How can a small protein grip a surface where oily side chains sit among charged and polar ones? Covering hydrocarbon is usually favourable, but covering a polar group costs it the water around it. This site on a bacterial glyoxalase-like domain-containing protein poses that problem, with leucines and an isoleucine set among glutamates, glutamines and asparagines.

The target sequence: MKLNLLVIRTQEPELLKAQHELLGMNFEYHKHEKGPYHYACETNGFVFEIYPLTKSMTVADASLRLGFDVRNLPQTIEILKETNWKILSDIQKTPWGQTAVIQDLDGRKVELKDKIL

The starting design, a 92-residue minibinder: GEDEEDEEAAEIRKLAKEAAGLIRQLERAMGSDSSSETESLEQLKQRLRRVAAKLKEKEERADSSIDSLEIALLKFKIVYAERILKKIDSSQ

All structures and binding effects here are computed estimates, and none has been tested by experiment.

The binder initially meets the target through helix 3. Its F76 lies against target L15, A18, Q19, L22, T83 and N84. Binder A72 touches target L22, binder V79 meets target E14, L15 and A18, and binder Y80 also reaches L15. Binder L73 rests on target I79 and E82. At one end, target Q75 touches binder L69 and hydrogen-bonds to binder D67; at the other, target E12 forms a salt bridge with binder R83. This design serves as the current lead until a variant improves on it.

The predicted effect of L73I, Y80M and R83K on affinity is severely detrimental. The model cannot place this variant reliably, so there are no new contacts to inspect. Each change looks mild, but together they alter the side chains facing target I79, E82, L15 and E12, and keeping their general character may not preserve their fit.

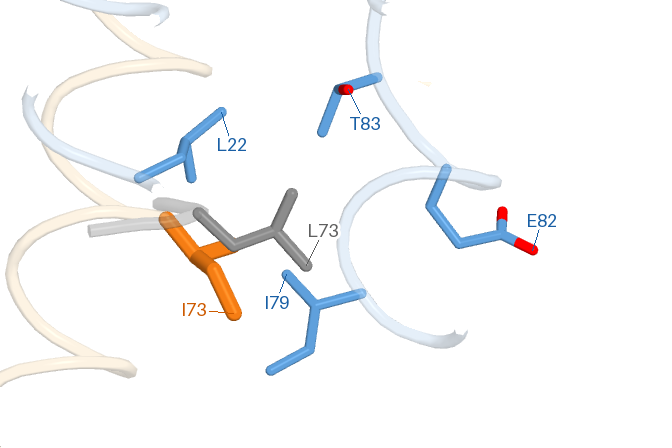
Binder L73I beside target L22, I79, E82 and T83, with the old side chain gray, the new one orange and target residues blue. Dashes in these pictures mark polar contacts in a single prediction; the text follows the consensus of the predictions, so the two can differ.

In the L69N, A72G, F76H variant, the binder's hold on the target is predicted to be much weaker. No dependable arrangement of the complex emerges. All three changes reduce nonpolar surface, which plausibly leaves target L15, A18 and L22 poorly covered, and glycine may also loosen the helix.

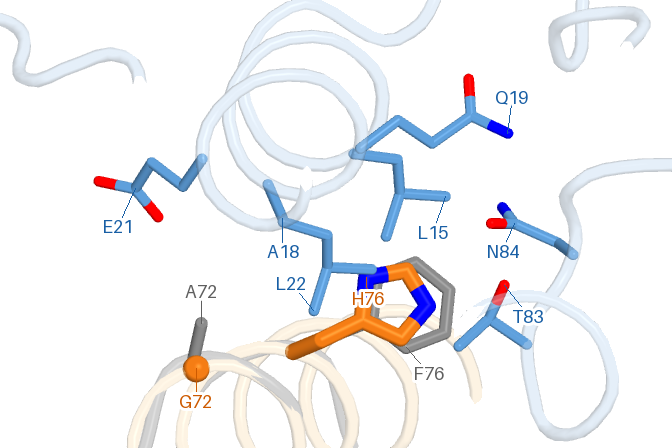
Binder F76H and A72G, with target L15, A18, Q19 and L22.

Binding affinity following A72S, F76L and Y80M is computed to be far lower. Binder S72 keeps target L22 and adds a hydrogen bond to the backbone of target E21. However, binder L76 loses target L15, Q19 and L22, and binder M80 only grazes L15. The new bond apparently cannot repay the lost packing.

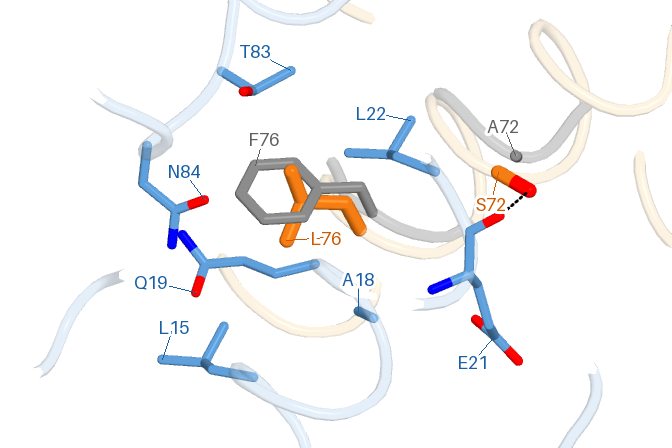
Binder F76L and A72S, facing target L15, A18, E21 and L22.

With A72G, F76L and Y80W, interaction with the target is expected to be strongly disfavoured. Binder W80 spreads from target L15 to T83 and N84, but binder L76 gives up L15, L22 and N84, and binder G72 scarcely reaches L22. Binder R83 also stops packing against target E12. A larger ring one turn away seems unable to offset these losses.

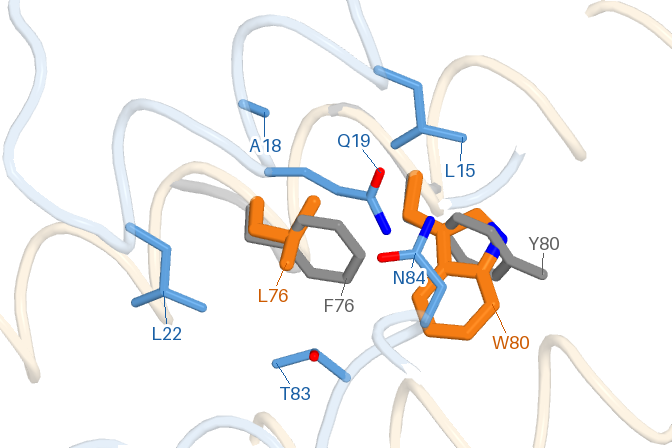
Binder F76L and Y80W, near target L15, A18, T83 and N84.

In models of the complex, the L69Q, L73G, R83E variant binds far less favourably than the current lead. Its position is uncertain, so chemistry is the only guide. Glycine removes the side chain that covered target I79, while glutamate puts a negative charge where arginine had paired with the negative target E12.

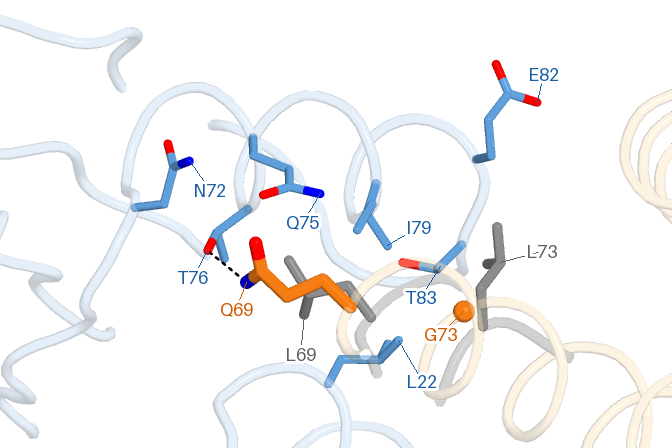
Binder L69Q and L73G, with target Q75, I79 and E82.

If A20R, S65F and R83S are made, the binder is predicted to bind better, and this variant becomes the current lead. Binder R20 reaches from helix 1 to form a salt bridge with target E82, while binder F65 finds no consistent partner. Binder S83 gives up the bridge to target E12, but binder K87 takes it over. Binder K75 also pairs with target E21 and binder L69 gains target I79, although binder D67 loses its hydrogen bond. The wider pairing with target glutamates may explain the gain, but no single change can claim it.

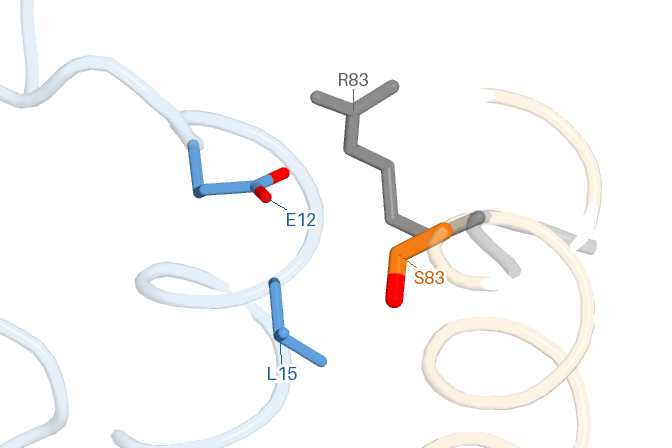
Binder R83S beside target E12 and L15.

The modelled effect of A72H, K77H and V79N on affinity is highly detrimental. Binder H77 retains the hydrogen bond that K77 makes to the backbone of target E82, and binder H72 touches target E21 as well as L22. But E21 loses its bridge to binder K75, and binder N79 keeps target A18 while losing E14 and L15. Crowding near E21 and a polar group on nonpolar surface are both possible costs.

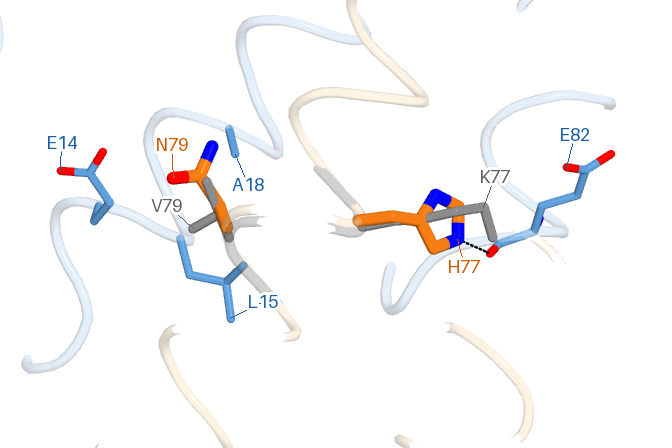
Binder V79N and K77H, with target E14, L15, A18 and E82.

In the D67V, L73I, F76H variant, the computed hold on the target is far weaker. The binder has no trustworthy placement. Valine and isoleucine branch close to the backbone, which can be awkward in a helix, and histidine offers a smaller, more polar ring to the target surface that phenylalanine covered.

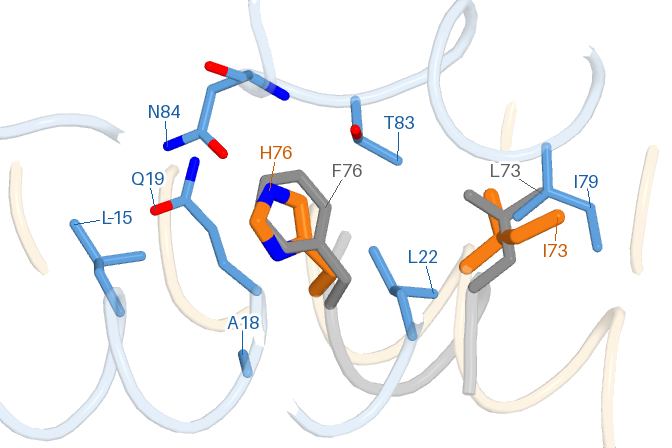
Binder F76H and L73I, among target L15, A18, L22 and I79.

Predicted affinity following F76N, V79I and K87R turns out much lower. The model settles on no clear complex. Arginine preserves the charge that faced target E12 and isoleucine remains nonpolar, so losing the binder's F76 ring is the likeliest cause, though it is not isolated here.

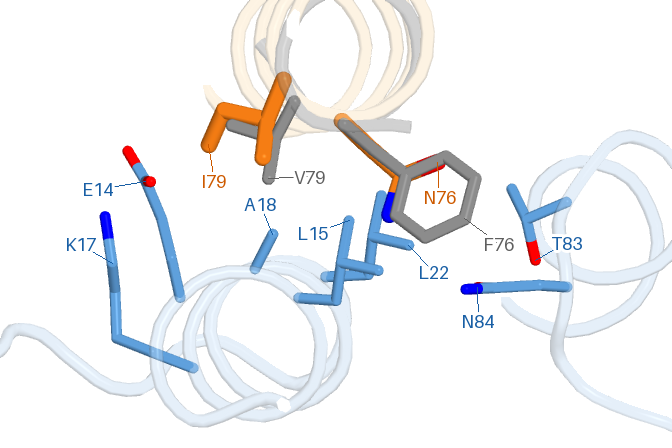
Binder F76N and V79I, opposite target E14, L15, A18 and L22.

With I66R, Y80L and E82K in the binder, interaction is predicted to be favoured, and all three changes pass into the current lead. Binder L80 keeps target L15 while giving up the tyrosine's contact with target N84, suggesting that a ring is unnecessary here. Binder R66 and K82 make no lasting contact, but binder F65 now settles against target N72. Added positive charge may suit this acidic site, although the contacts alone do not establish why the variant improves.

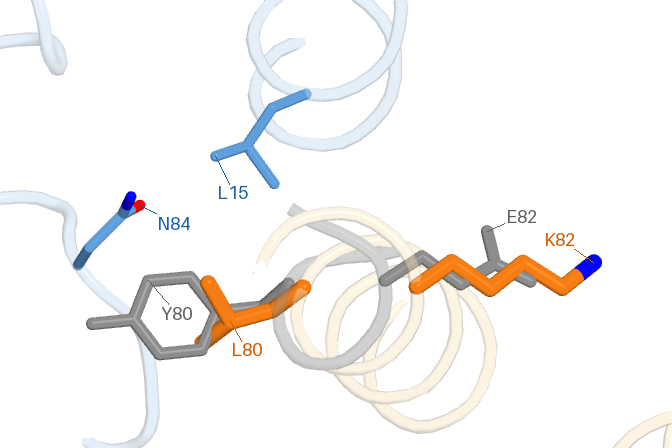
Binder Y80L and E82K, shown with target L15 and N84.

In the modelled complex, the F65M, K75P, F76K variant binds much less favourably than the current lead. Where it sits is unresolved. Proline removes the lysine paired with target E21 and tends to break a helix, while binder K76 would bring charge onto the target's L15 and L22. The ring that lay against target R71 and N72 is gone too.

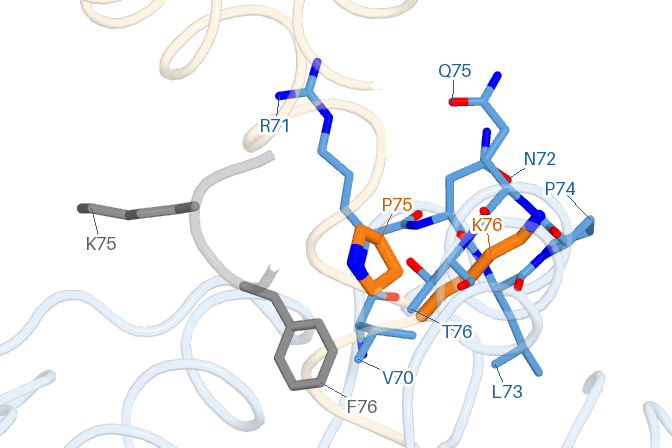
Binder F76K and K75P, with the variant overlaid on the earlier design's pose and target V70 through T76 drawn.

If G21S, F65D and F76Y are made, the binder is expected to bind worse. Binder Y76 keeps the ring's contacts, adds target Q19 and hydrogen-bonds to target N84. Binder D65 trades packing for a salt bridge with target R71, binder K77 switches from the backbone of target E82 to its charge, and binder S21 stays unengaged. These contacts do not readily explain the decline; perhaps the new polar pairs fail to repay the cost of shedding water.

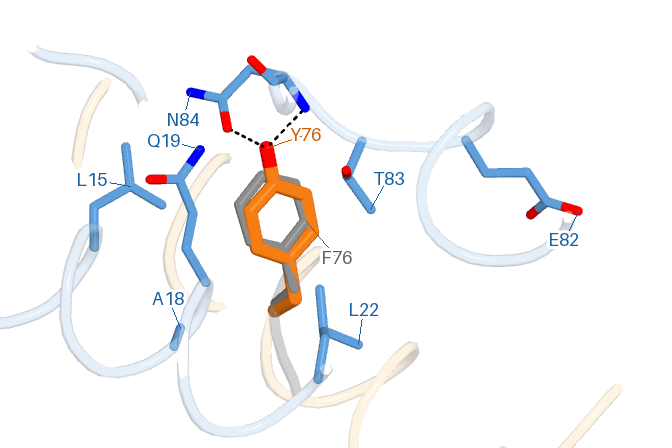
Binder F76Y amid target L15, Q19, L22, T83 and N84.

The expected effect of L69V, E70L and K77L on affinity is detrimental. The shorter binder V69 keeps target I79 but loses Q75, and binder L70 has no stable partner. Binder L77 cannot supply lysine's hydrogen bond to the backbone of target E82. Binder L73 also loses that residue, and binder F65 leaves target R71 and N72, suggesting that this end of the interface loosens.

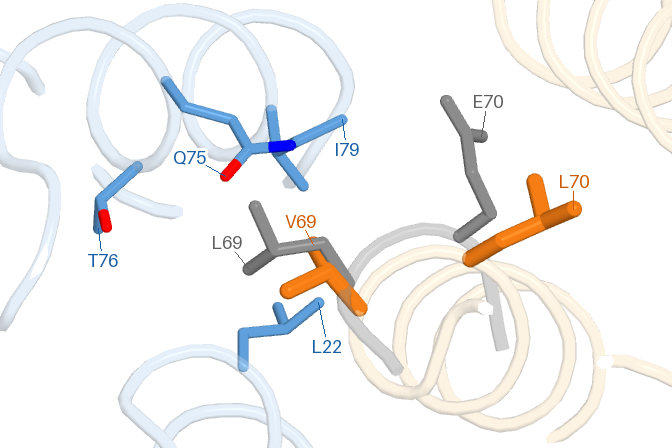
Binder L69V and E70L, near target Q75, T76 and I79.

In the F76Y, K77T, V79A variant, the binder's predicted hold is weaker. Tyrosine again hydrogen-bonds to target N84, and binder K82 and S83 gain polar contacts with target E14 and E12. Against that, binder T77 loses the backbone bond, binder A79 retains only target L15, and binder F65 disengages. Extra polar contacts again seem a poor exchange for packing, though tyrosine's own effect remains unknown.

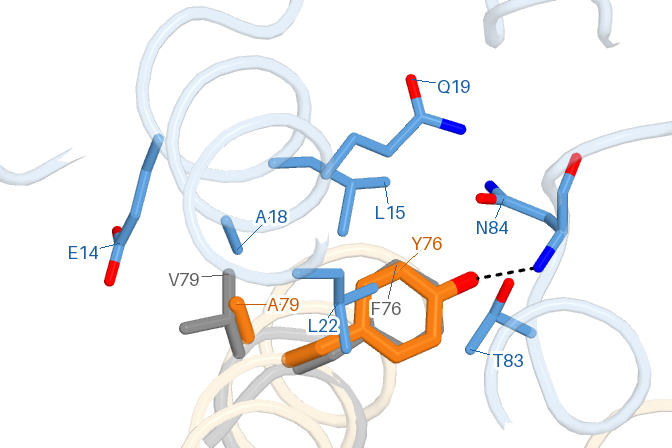
Binder F76Y and V79A, with target E14, L15, A18 and N84.

Computed affinity following L73Q, K75R and V79L comes out far lower. No reliable binding geometry is found. Glutamine would put a polar amide against target I79, and leucine may fit poorly where valine met target E14, L15 and A18. Arginine keeps the charge facing target E21, but its contribution cannot be separated.

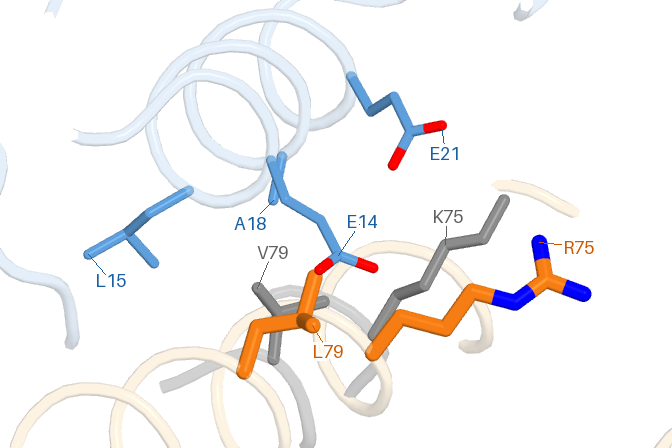
Binder V79L and K75R, beside target E14, L15, A18 and E21.

With R13L, F65R and F76L, interaction is modelled as heavily disfavoured. The new contacts cannot be assigned. Binder R13 had only brushed target I79, so the lost rings are the stronger suspects: leucine at binder position 76 covered less of the target in earlier variants, and binder R65 could repel target R71.

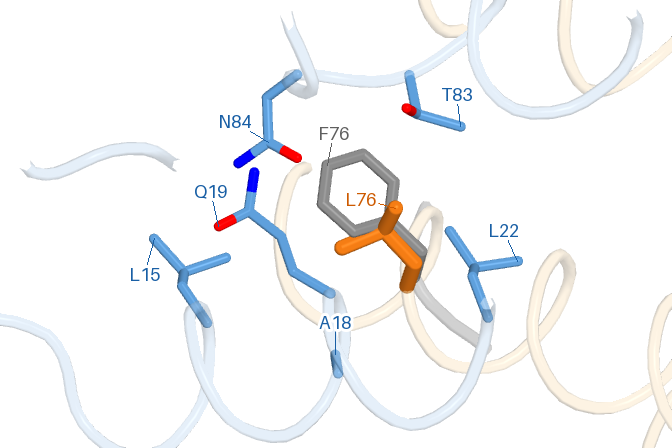
Binder F76L, surrounded by target L15, A18, L22, T83 and N84.

Modelled with the target, the R13S, F65Y, L69R variant binds less favourably than the current lead. Binder S13 makes no regular contact, binder Y65 fails to keep target R71 and N72, and binder R69 holds target I79 but loses Q75. Binder K77 also loses its backbone hydrogen bond. As with L69V, thinner packing at this end may be responsible.

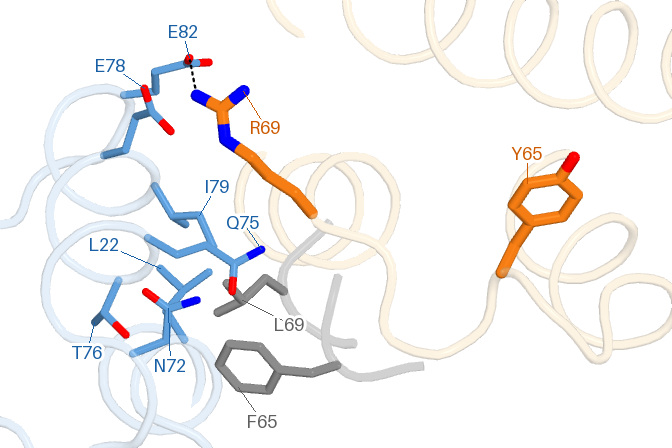
Binder L69R and F65Y, with target N72, Q75 and I79.

If F65P, L80I and K86R are made, the binder is predicted to bind much worse. Binder R86 gains a salt bridge with target E14, and binder I80 still touches target L15. However, binder F76 loses L15, and binder P65 no longer engages target R71 and N72. Proline may disturb the helix, and isoleucine may shift the packing beside the F76 ring.

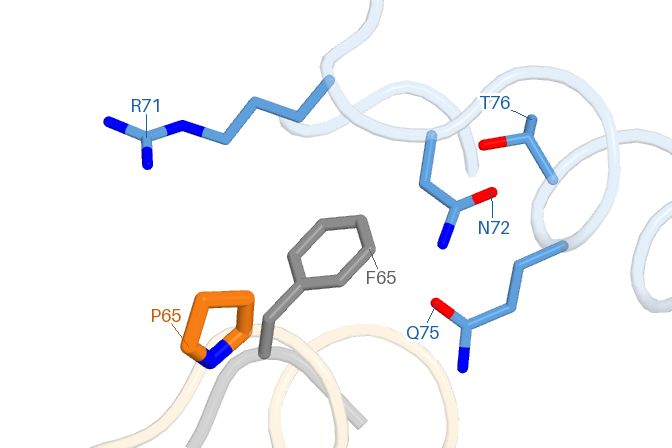
Binder F65P near target R71, N72, Q75 and T76.

The computed effect of E70W, A72D and S83R on affinity is sharply detrimental. The model gives no credible placement. Aspartate is a plausible culprit, since it would put negative charge against the target's nonpolar L22 and beside its E21, but the bulky tryptophan and restored arginine may contribute.

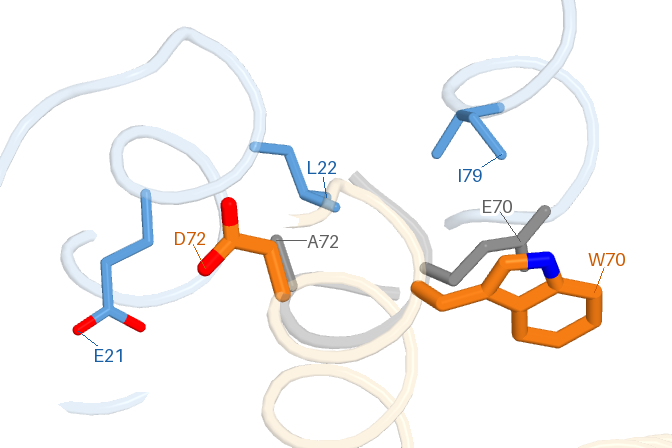
Binder A72D and E70W, with target E21, L22 and I79.

The best design overall is the tenth variant, which carries A20R, S65F and R83S together with I66R, Y80L and E82K. It is predicted to bind better than the starting design, and its interface is modelled with confidence.

Its sequence: GEDEEDEEAAEIRKLAKEARGLIRQLERAMGSDSSSETESLEQLKQRLRRVAAKLKEKEERADSFRDSLEIALLKFKIVLAKSILKKIDSSQ

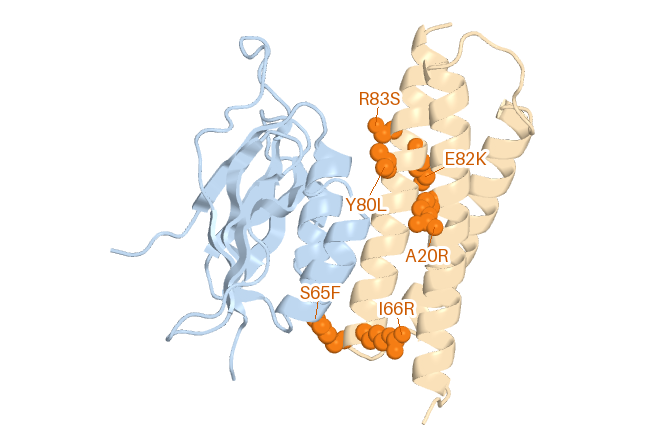
The whole final complex, with the target pale blue, the binder pale orange and side chains that differ from the start as orange spheres.

The predictions favour a binder helix with a closely fitted nonpolar face. At its centre is F76, spanning target L15, A18, L22, T83 and N84; every variant replacing it fares worse, those with tyrosine least severely. Around it, the favoured binder side chains are a small alanine at 72 against target L22, leucines at 69 and 73 over target I79, and valine at 79 and leucine at 80 by target L15. Binder F65 extends this face to target R71 and N72.

At the rim, the predictions favour positive side chains: binder R20, K75 and K87 pair with target E82, E21 and E12, respectively, and binder K77 bonds to the backbone of target E82. They disfavour shrinking the nonpolar face, putting polar or charged groups into it, introducing glycine or proline along helix 3, and trading packing for extra hydrogen bonds. Because the changes always come in groups, each positional preference remains an inference.